# Designing a minibinder against YbeY

## The starting complex

The target was the endoribonuclease YbeY from Cellvibrionales. Every structure and binding outcome described here was computed, not measured.

Target sequence: MIAVVHIDRDEGLEAPDDDSFSRWVNAALVSGQHAGCFTPEVSVRIAGEREITAFNQQYRDRNRPTNVLSFPASVPPEVESGLLGDIVICAPVVIAEAREQECSLESHWAHLTVHGTLHLLGFDHIRDDEAEIMEALEVSALAELGFGNPYHSPTESEILTS

Starting design: MRYRVPGAILFVADSPGSPPRMVRVLEAEDLGDDVVLLLQFGDEEPRVYRLSELPPALRARVEERLRRRR

Folding the sequences together gives this model.
Amino acid sequence: MIAVVHIDRDEGLEAPDDDSFSRWVNAALVSGQHAGCFTPEVSVRIAGEREITAFNQQYRDRNRPTNVLSFPASVPPEVESGLLGDIVICAPVVIAEAREQECSLESHWAHLTVHGTLHLLGFDHIRDDEAEIMEALEVSALAELGFGNPYHSPTESEILTS
Amino acid sequence: MRYRVPGAILFVADSPGSPPRMVRVLEAEDLGDDVVLLLQFGDEEPRVYRLSELPPALRARVEERLRRRR
């Protein structure tokens, strides 16, 4: 099934169009081999630094902005829903990181969206063996989308577990 | 009318000094004179609320979300 991707954004934040996020989320779901009885649903919130810092402080005990946070859903089974959860991406941080890493803005948005989506599926980046698996799934999804391997750079994006 | 609302996260502070809250709108039922909502705060058990009874900042954010469904 193709996921329903809901994009929530405030005016004044630069971000890709909704169709781009839909393609990126769905590539991540294919790479992660998601299966379920209901149409998958993912919410993407495009945030500024203040808002993502508030999420990061409230739910991760870190008073600073970050690039992406993932919040897997814990919906009771009696609510017949394919909701996987929510991703919050900080547009100013994505833009700054793409400049610093000298990668295209679109490829960096795609990477962080794929990364956040794989977290909603329960993949993790805490231990080295988990990171290798998750990174391989990210590379596979990005290759299907026509992007290069982001892990040829020595710089890694900050990643939070949910 | 009862319908599924996409589980978009709402991040709402009720006042300038309040910590923001993560809220998901799971279901909505339009009764004509009010809307009945199934809301989940963080990972807590979802509960039923009336739109008219929500705190003003949360109510406004939920109302905006429901308009996008139309």
């Amino acid at each position: 099934m193709i996921a329903v991707v809901h994009i929530d954004r405030d005016e004044g934040l630069e971000a890709p169009d909704d169709d781009s996020f839909s393609r990126w989320v769905n590539a991540a779901l294919v790479s992660g081999q998601h299966a379920g009885c209901f149409t998958p649903e993912v919410s993407v919130r495009i945030a500024g630094e203040r808002e993502i810092t508030a999420f990061n402080q409230q739910y991760r005990d870190r008073n600073r902005p970050t690039n992406v946070l993932s919040f897997p859903a814990s919906v009771p089974p009696e609510v017949e829903s394919g909701l996987l959860g929510d991703i919050v991406i900080c547009a100013p941080v994505v833009i700054a990181e793409a400049r610093e890493q000298e990668c295209s803005l679109e490829s960096h948005w795609a990477h962080l969206t794929v990364h956040g989506t794989l977290h909603l599926l329960g993949f993790d980046h805490i231990r080295d063996d988990e990171a290798e698996i998750m990174e391989a799934l990210e590379v596979s999804a990005l290759a299907e989308l026509g992007f290069g391997n982001p892990y040829h750079s020595p710089t890694e994006s900050e990643i939070l577990t949910s | 009318m009862r319908y599924r609302v996409p589980g978009a996260i709402l991040f709402v502070a009720d006042s300038p000094g309040s910590p923001p809250r993560m809220v998901r709108v799971l279901e909505a039922e339009d009764l004509g004179d009010d809307v009945v909502l199934l809301l989940q705060f963080g990972d807590e058990e979802p509960r039923v609320y009336r739109l008219s009874e929500l705190p003003p900042a949360l109510r406004a954010r939920v109302e905006e979300r429901l308009r996008r469904r139309r």

The 70-residue minibinder laid its third strand, carrying M22, R24 and L26, across target F71 and the following loop. Its helix faced target H6 and D8, while its P20 loop reached a target helix at A54. Each mutant was compared with the parent sequence, the best design up to that point. Below, substitutions and unlabelled residues belong to the binder.

## The third strand and its surroundings

The first mutant combined R24D and D43S. R24 had formed a salt bridge with target D86, hydrogen-bonded to the backbone of target F71 and P72, and rested against target A73 and L83. D43 had hydrogen-bonded to target S74. Predicted binding was weaker than that of the parent sequence. No reliable pose emerged, perhaps because aspartate brought a negative charge toward target D86 and was too short to reach the backbone.

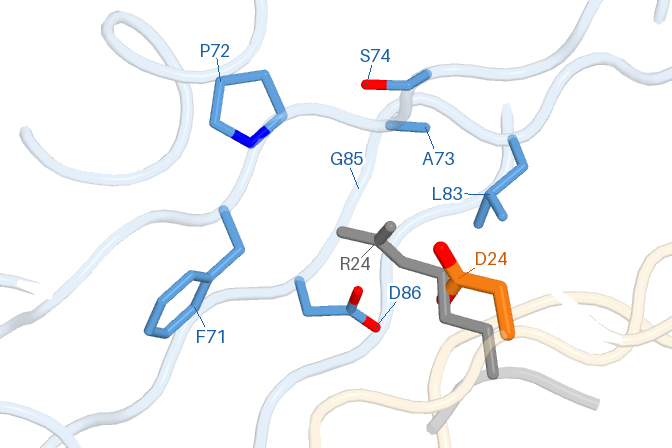
R24D near target F71, P72 and D86, with the old side chain gray, the new one orange and target residues blue. Throughout, dashed lines are the polar contacts of just the one model drawn; the text follows the consensus of the predictions, so the two can differ.

A8R and E45F replaced an alanine that grazed target S43 and D86 and a glutamate close to the like-charged target E78. Per the model, the pair probably impaired recognition. The binder could not be placed with confidence, and arginine may have been too bulky for position 8.

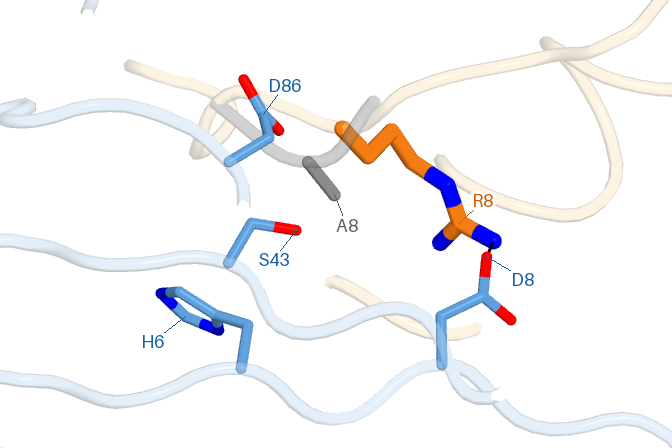
A8R near target H6, D8, S43 and D86.

M22I altered a side chain lying against target Y59 and F71, while R24L altered the partner of target D86. These changes seemed to hurt predicted binding and left the pose uncertain. Leucine can form neither a salt bridge nor side-chain hydrogen bonds, which offered a plausible explanation.

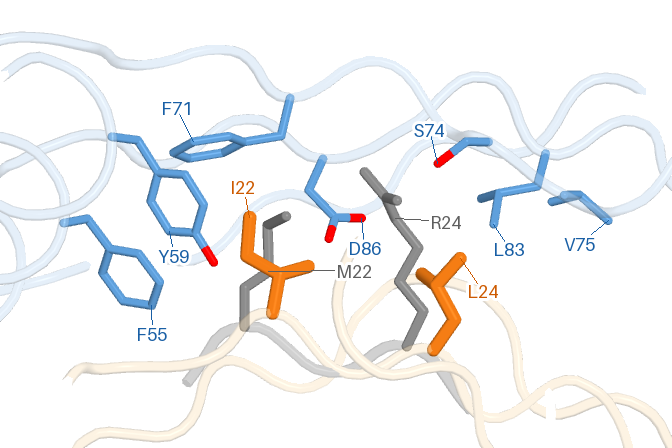
R24L and M22I near target Y59, F71 and D86.

R4 had hydrogen-bonded to the backbone of target E80 and touched target S81, and R65 had leaned on and hydrogen-bonded to target H6. Swapping in R4Y and R65L was expected to leave a weaker binder. No dependable pose was found. Removing positive charges facing an acidic target may have contributed.

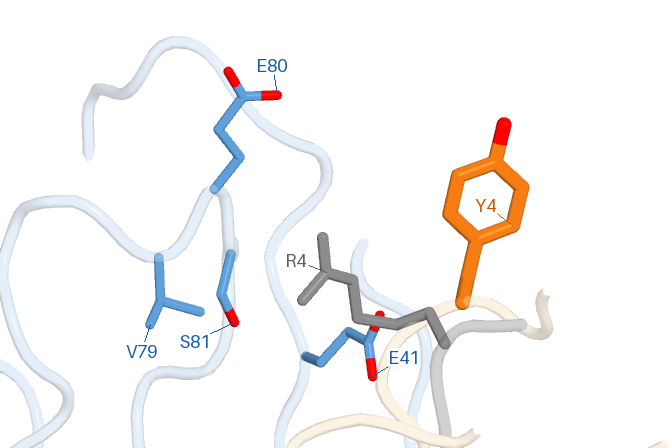
R4Y near target E41, E80 and S81.

R24F was then paired with R65L, changing the residues that met target D86 and H6. In the model, the complex formed far less readily, with no settled arrangement. Both new side chains were nonpolar, so presumably neither could replace an arginine's polar bonds.

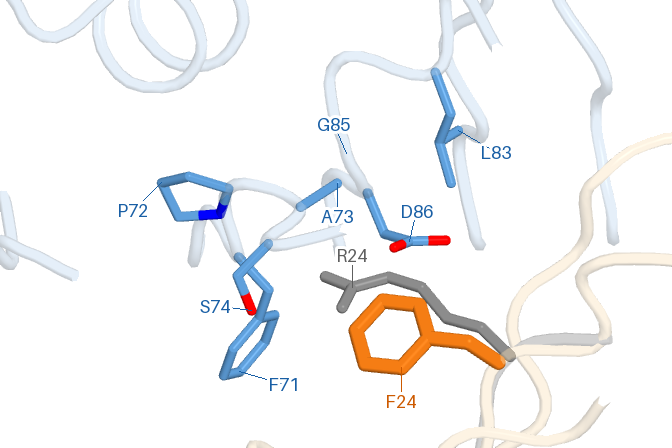
R24F near target F71, P72 and D86, with the mutant laid onto the parent's pose.

## The aromatic patch and its margins

M22F changed the residue against target Y59 and F71, and R61E changed one that bridged to target D8 but lay near the positive target R45. The predicted result was likely no change. F22 kept both aromatic partners, added target F55 and formed a backbone hydrogen bond to target Y59, while G7 gained one to target S43. E61 made no lasting contact, and P20, L26 and D43 lost theirs, so gains and losses may have cancelled. Neither substitution was kept.

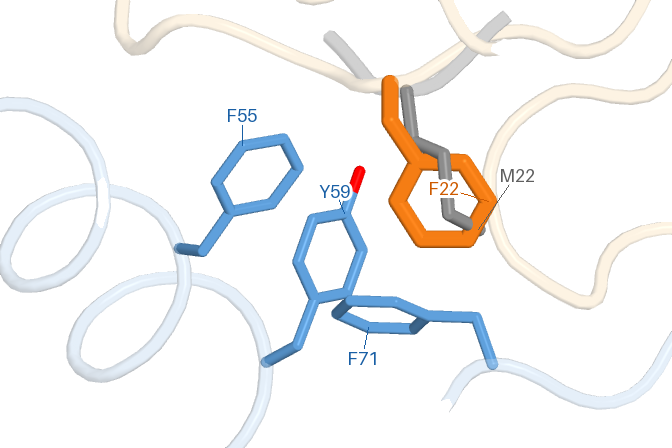
M22F near target F55, Y59 and F71.

I9E and R24Y both lay by target D86, which I9 had brushed and R24 had paired with. This mutant's computed binding was much weaker than the parent's, and its pose was unresolved. Adding an acid while removing a base probably made the surface a poor match for that aspartate.

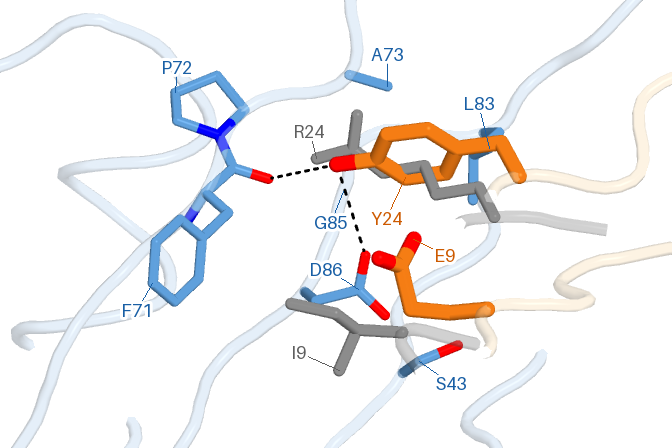
R24Y and I9E near target F71, P72 and D86.

I9P revisited the light contact with target D86, alongside R61A at the salt bridge to target D8. According to the model, recognition probably remained intact. P9 settled against target D86, A61 lacked a stable partner, and the binder shifted. E27 and L38 reached target V79 and P76, D43 traded target S74 for a salt bridge with target R60, and P46 left target P76. The R61 salt bridge again appeared dispensable, and the parent sequence was retained.

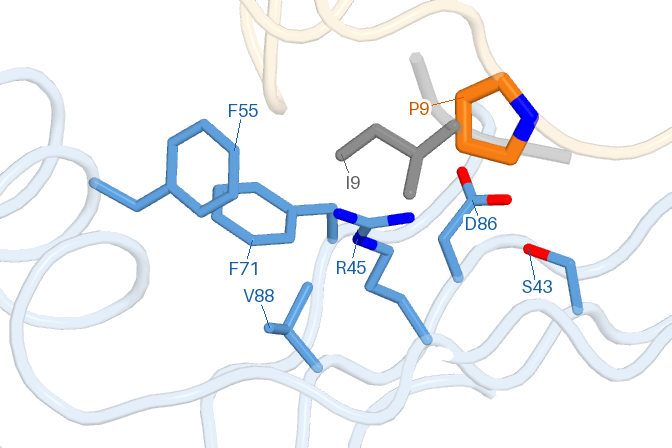
I9P near target F55, F71, D86 and V88.

E27M and E45D altered glutamates that skimmed target V79 and lay near target E78, respectively. The changes seemed to do nothing to predicted binding and were not adopted. Neither new residue engaged the target consistently, suggesting that both positions were peripheral.

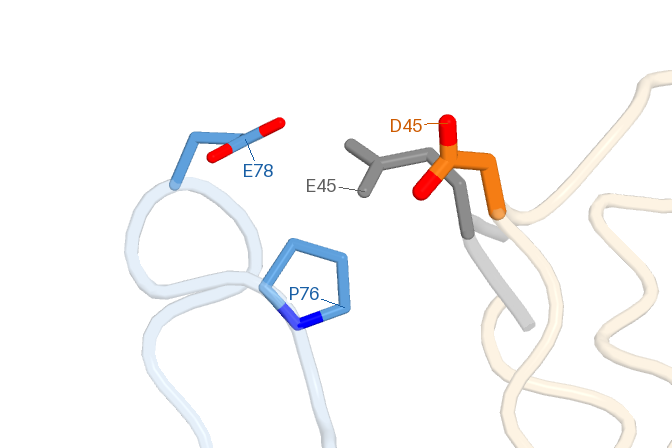
E45D near target P76 and E78.

## The second strand, loops and helix

F11 had no persistent target contact, whereas Q40 hydrogen-bonded to the backbone of target S74. Introducing F11W and Q40R was predicted to yield a weaker binder. The model found no trustworthy pose. Both side chains grew, so crowding was a possible cause.

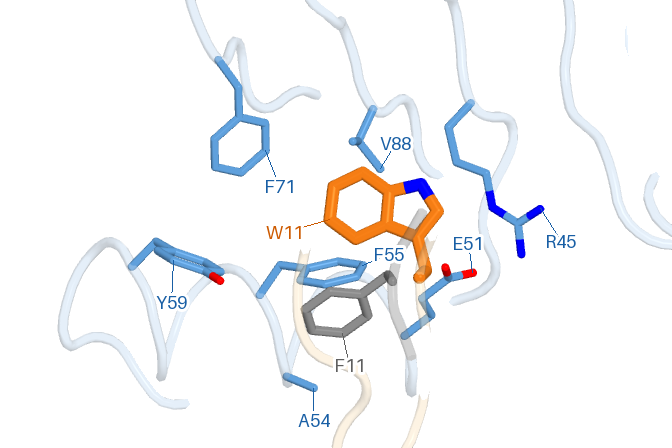
F11W near target A54, F55 and Y59.

A8N enlarged the alanine beside target S43 and D86, and P20M replaced the proline resting on target A54. The modelled complex formed less readily and had no clear geometry. Position 8 may again have lacked room, although P20M could also have contributed.

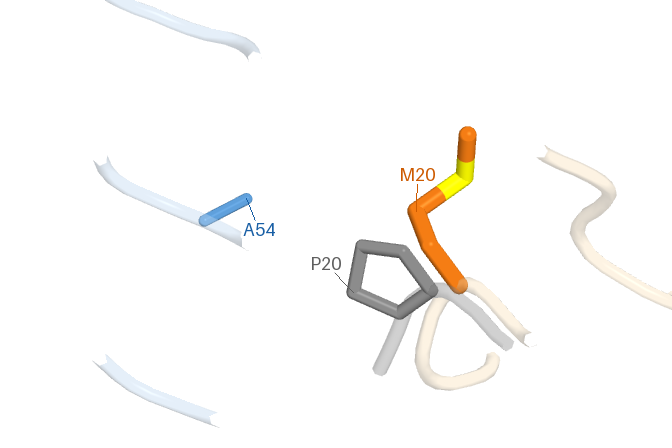
P20M near target A54.

A8R and P20R changed the same residues, next to target D86 and A54. The forecast was likely worse binding, again without a credible pose. Every mutant with a larger residue 8 had fared worse, consistent with a tight space, but none tested that position alone.

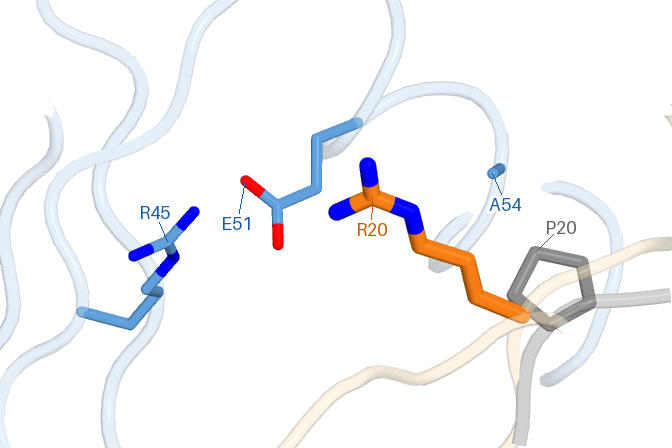
P20R near target R45, E51 and A54, with the mutant laid onto the parent's pose.

In the helix, R65Q replaced the hydrogen-bond partner of target H6, and R68L replaced a residue only lightly touching target H6 and I7. Predicted binding fell below that of the parent sequence, and the placement was uncertain. Losing positive charge near the target's acidic D8 and D10 may have been responsible.

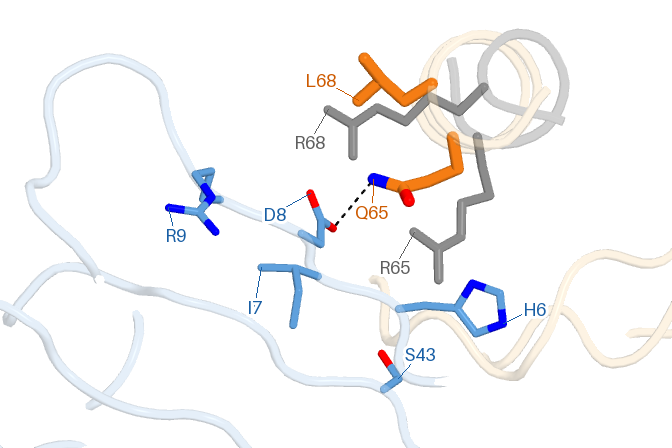
R65Q and R68L near target H6, I7, D8 and R9.

I9F and P46I changed residues that grazed target D86 and rested on target P76, respectively. The model suggested that recognition was probably preserved. F9 lay against target F55, D86 and V88, and I46 still met target P76. However, R4 lost its hydrogen bond and P20 and L26 their packing, perhaps offsetting the gain. The parent sequence stood.

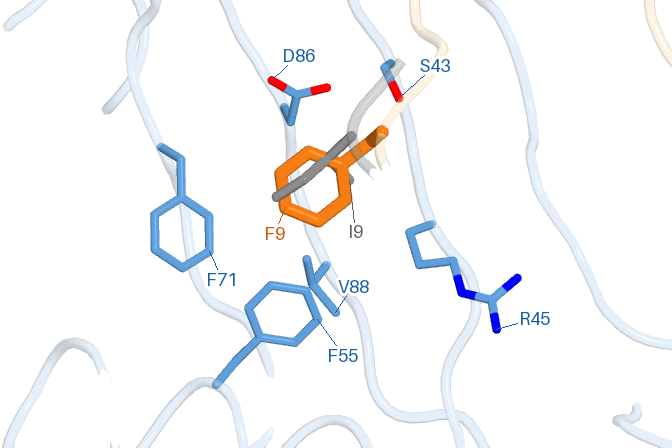
I9F near target F55, D86 and V88.

## The target's helical face and flanking loops

F11L replaced the phenylalanine that lacked a regular partner, and M22I replaced the methionine against target Y59 and F71. Together they seemed to help predicted binding, and this mutant became the parent sequence. L11 nestled against target A54, F55, Q58 and Y59. I22 touched target F55, Y59 and F71 and formed a backbone hydrogen bond to target Y59. P20 moved from target A54 to Q58 and L38 reached target V79, while D43 and R61 lost their polar bonds.

Compact, branched side chains may have fitted the aromatic patch more closely, although neither substitution was isolated. The earlier decline with M22I and R24L now pointed more toward the loss of R24.

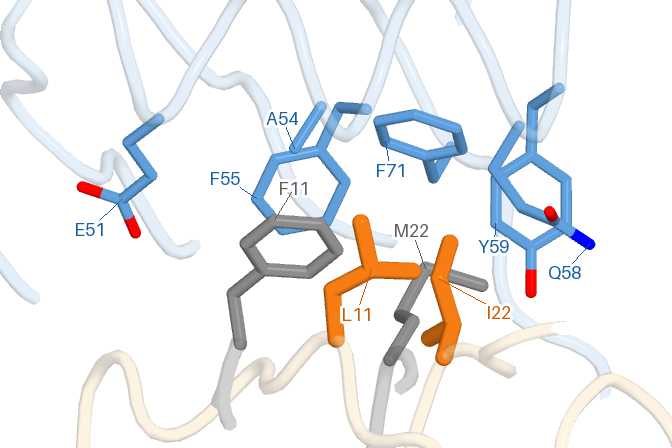
M22I and F11L near target A54, F55, Q58, Y59 and F71.

In the new parent, R24 still bound target D86 and the backbone of target F71 and P72, and Q40 bound the backbone of target S74. Swapping in R24H and Q40D was expected to give a much weaker binder. No convincing pose remained. Histidine is shorter than arginine and mostly neutral, while aspartate cannot donate glutamine's hydrogen bond, so both anchors were probably lost.

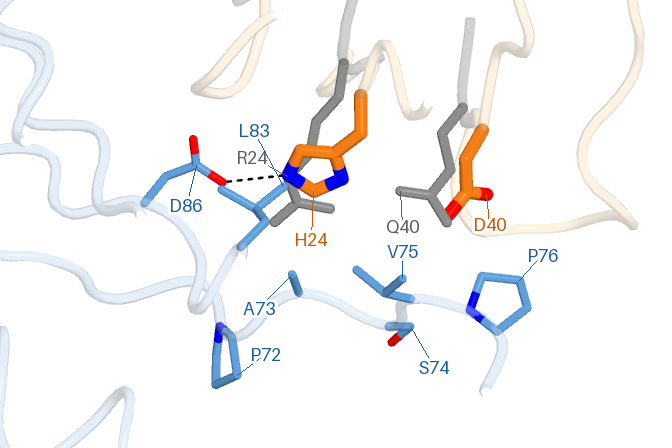
R24H and Q40D near target P72, S74 and D86.

P6R and P20E replaced loop prolines that touched target H6 and Q58, respectively. In the model, the complex formed far more readily, and both substitutions were kept. R6 formed a salt bridge with target E41, touched target S81 and hydrogen-bonded to the backbone of target E80, while R4 gave up bonds it had acquired to target E41 and S81. E20 paired with target R50 and retained the backbone hydrogen bond to target Q58.

A8 also gained a backbone hydrogen bond to target D86, I9 reached target V88, and L11 exchanged target Q58 for E51. Complementary charges on either side of the hydrophobic patch may have seated the binder better, but their separate contributions were unknown.

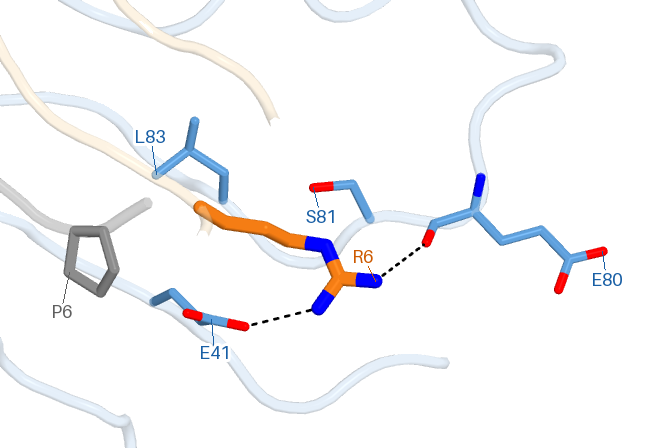
P6R near target E41, E80 and S81, with the earlier binder laid onto the mutant's pose.

## What the target favored

The best design carried P6R, F11L, P20E and M22I. It was predicted to bind far better than the starting design, with a confidently modelled interface.

Final design: MRYRVRGAILLVADSPGSPERIVRVLEAEDLGDDVVLLLQFGDEEPRVYRLSELPPALRARVEERLRRRR

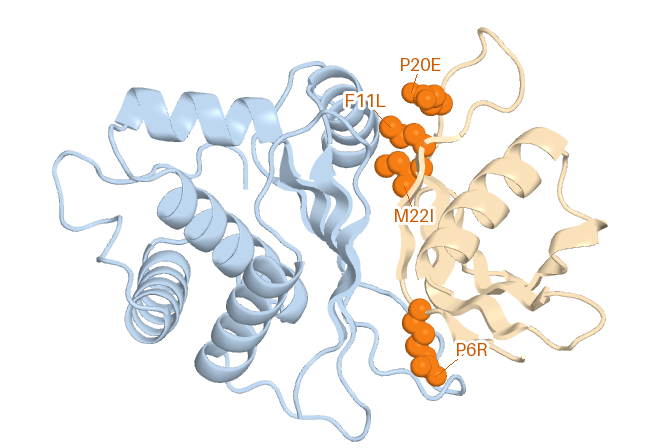
The final complex, with the target pale blue, the binder pale orange and side chains differing from the start as orange spheres.

The predictions favored a hydrophobic center, with I9, L11 and I22 around target F55, I9 and I22 also on target F71, and L26 against target V75 and L83. Beside it, they favored arginine at position 24, joining target D86 to the backbone of target F71 and P72. Every mutant lacking R24 fared worse, although each carried another substitution.

At the rim, the predictions favored matched charges: R6 for target E41, E20 for target R50, R65 and R69 for target D8, and R68 for target D10. Positions 27, 46 and 61 appeared tolerant. The changes to avoid, on the evidence of paired substitutions, were replacing R24, neutralizing R65, enlarging A8 or F11, placing an acid at position 9 and giving up the Q40 amide.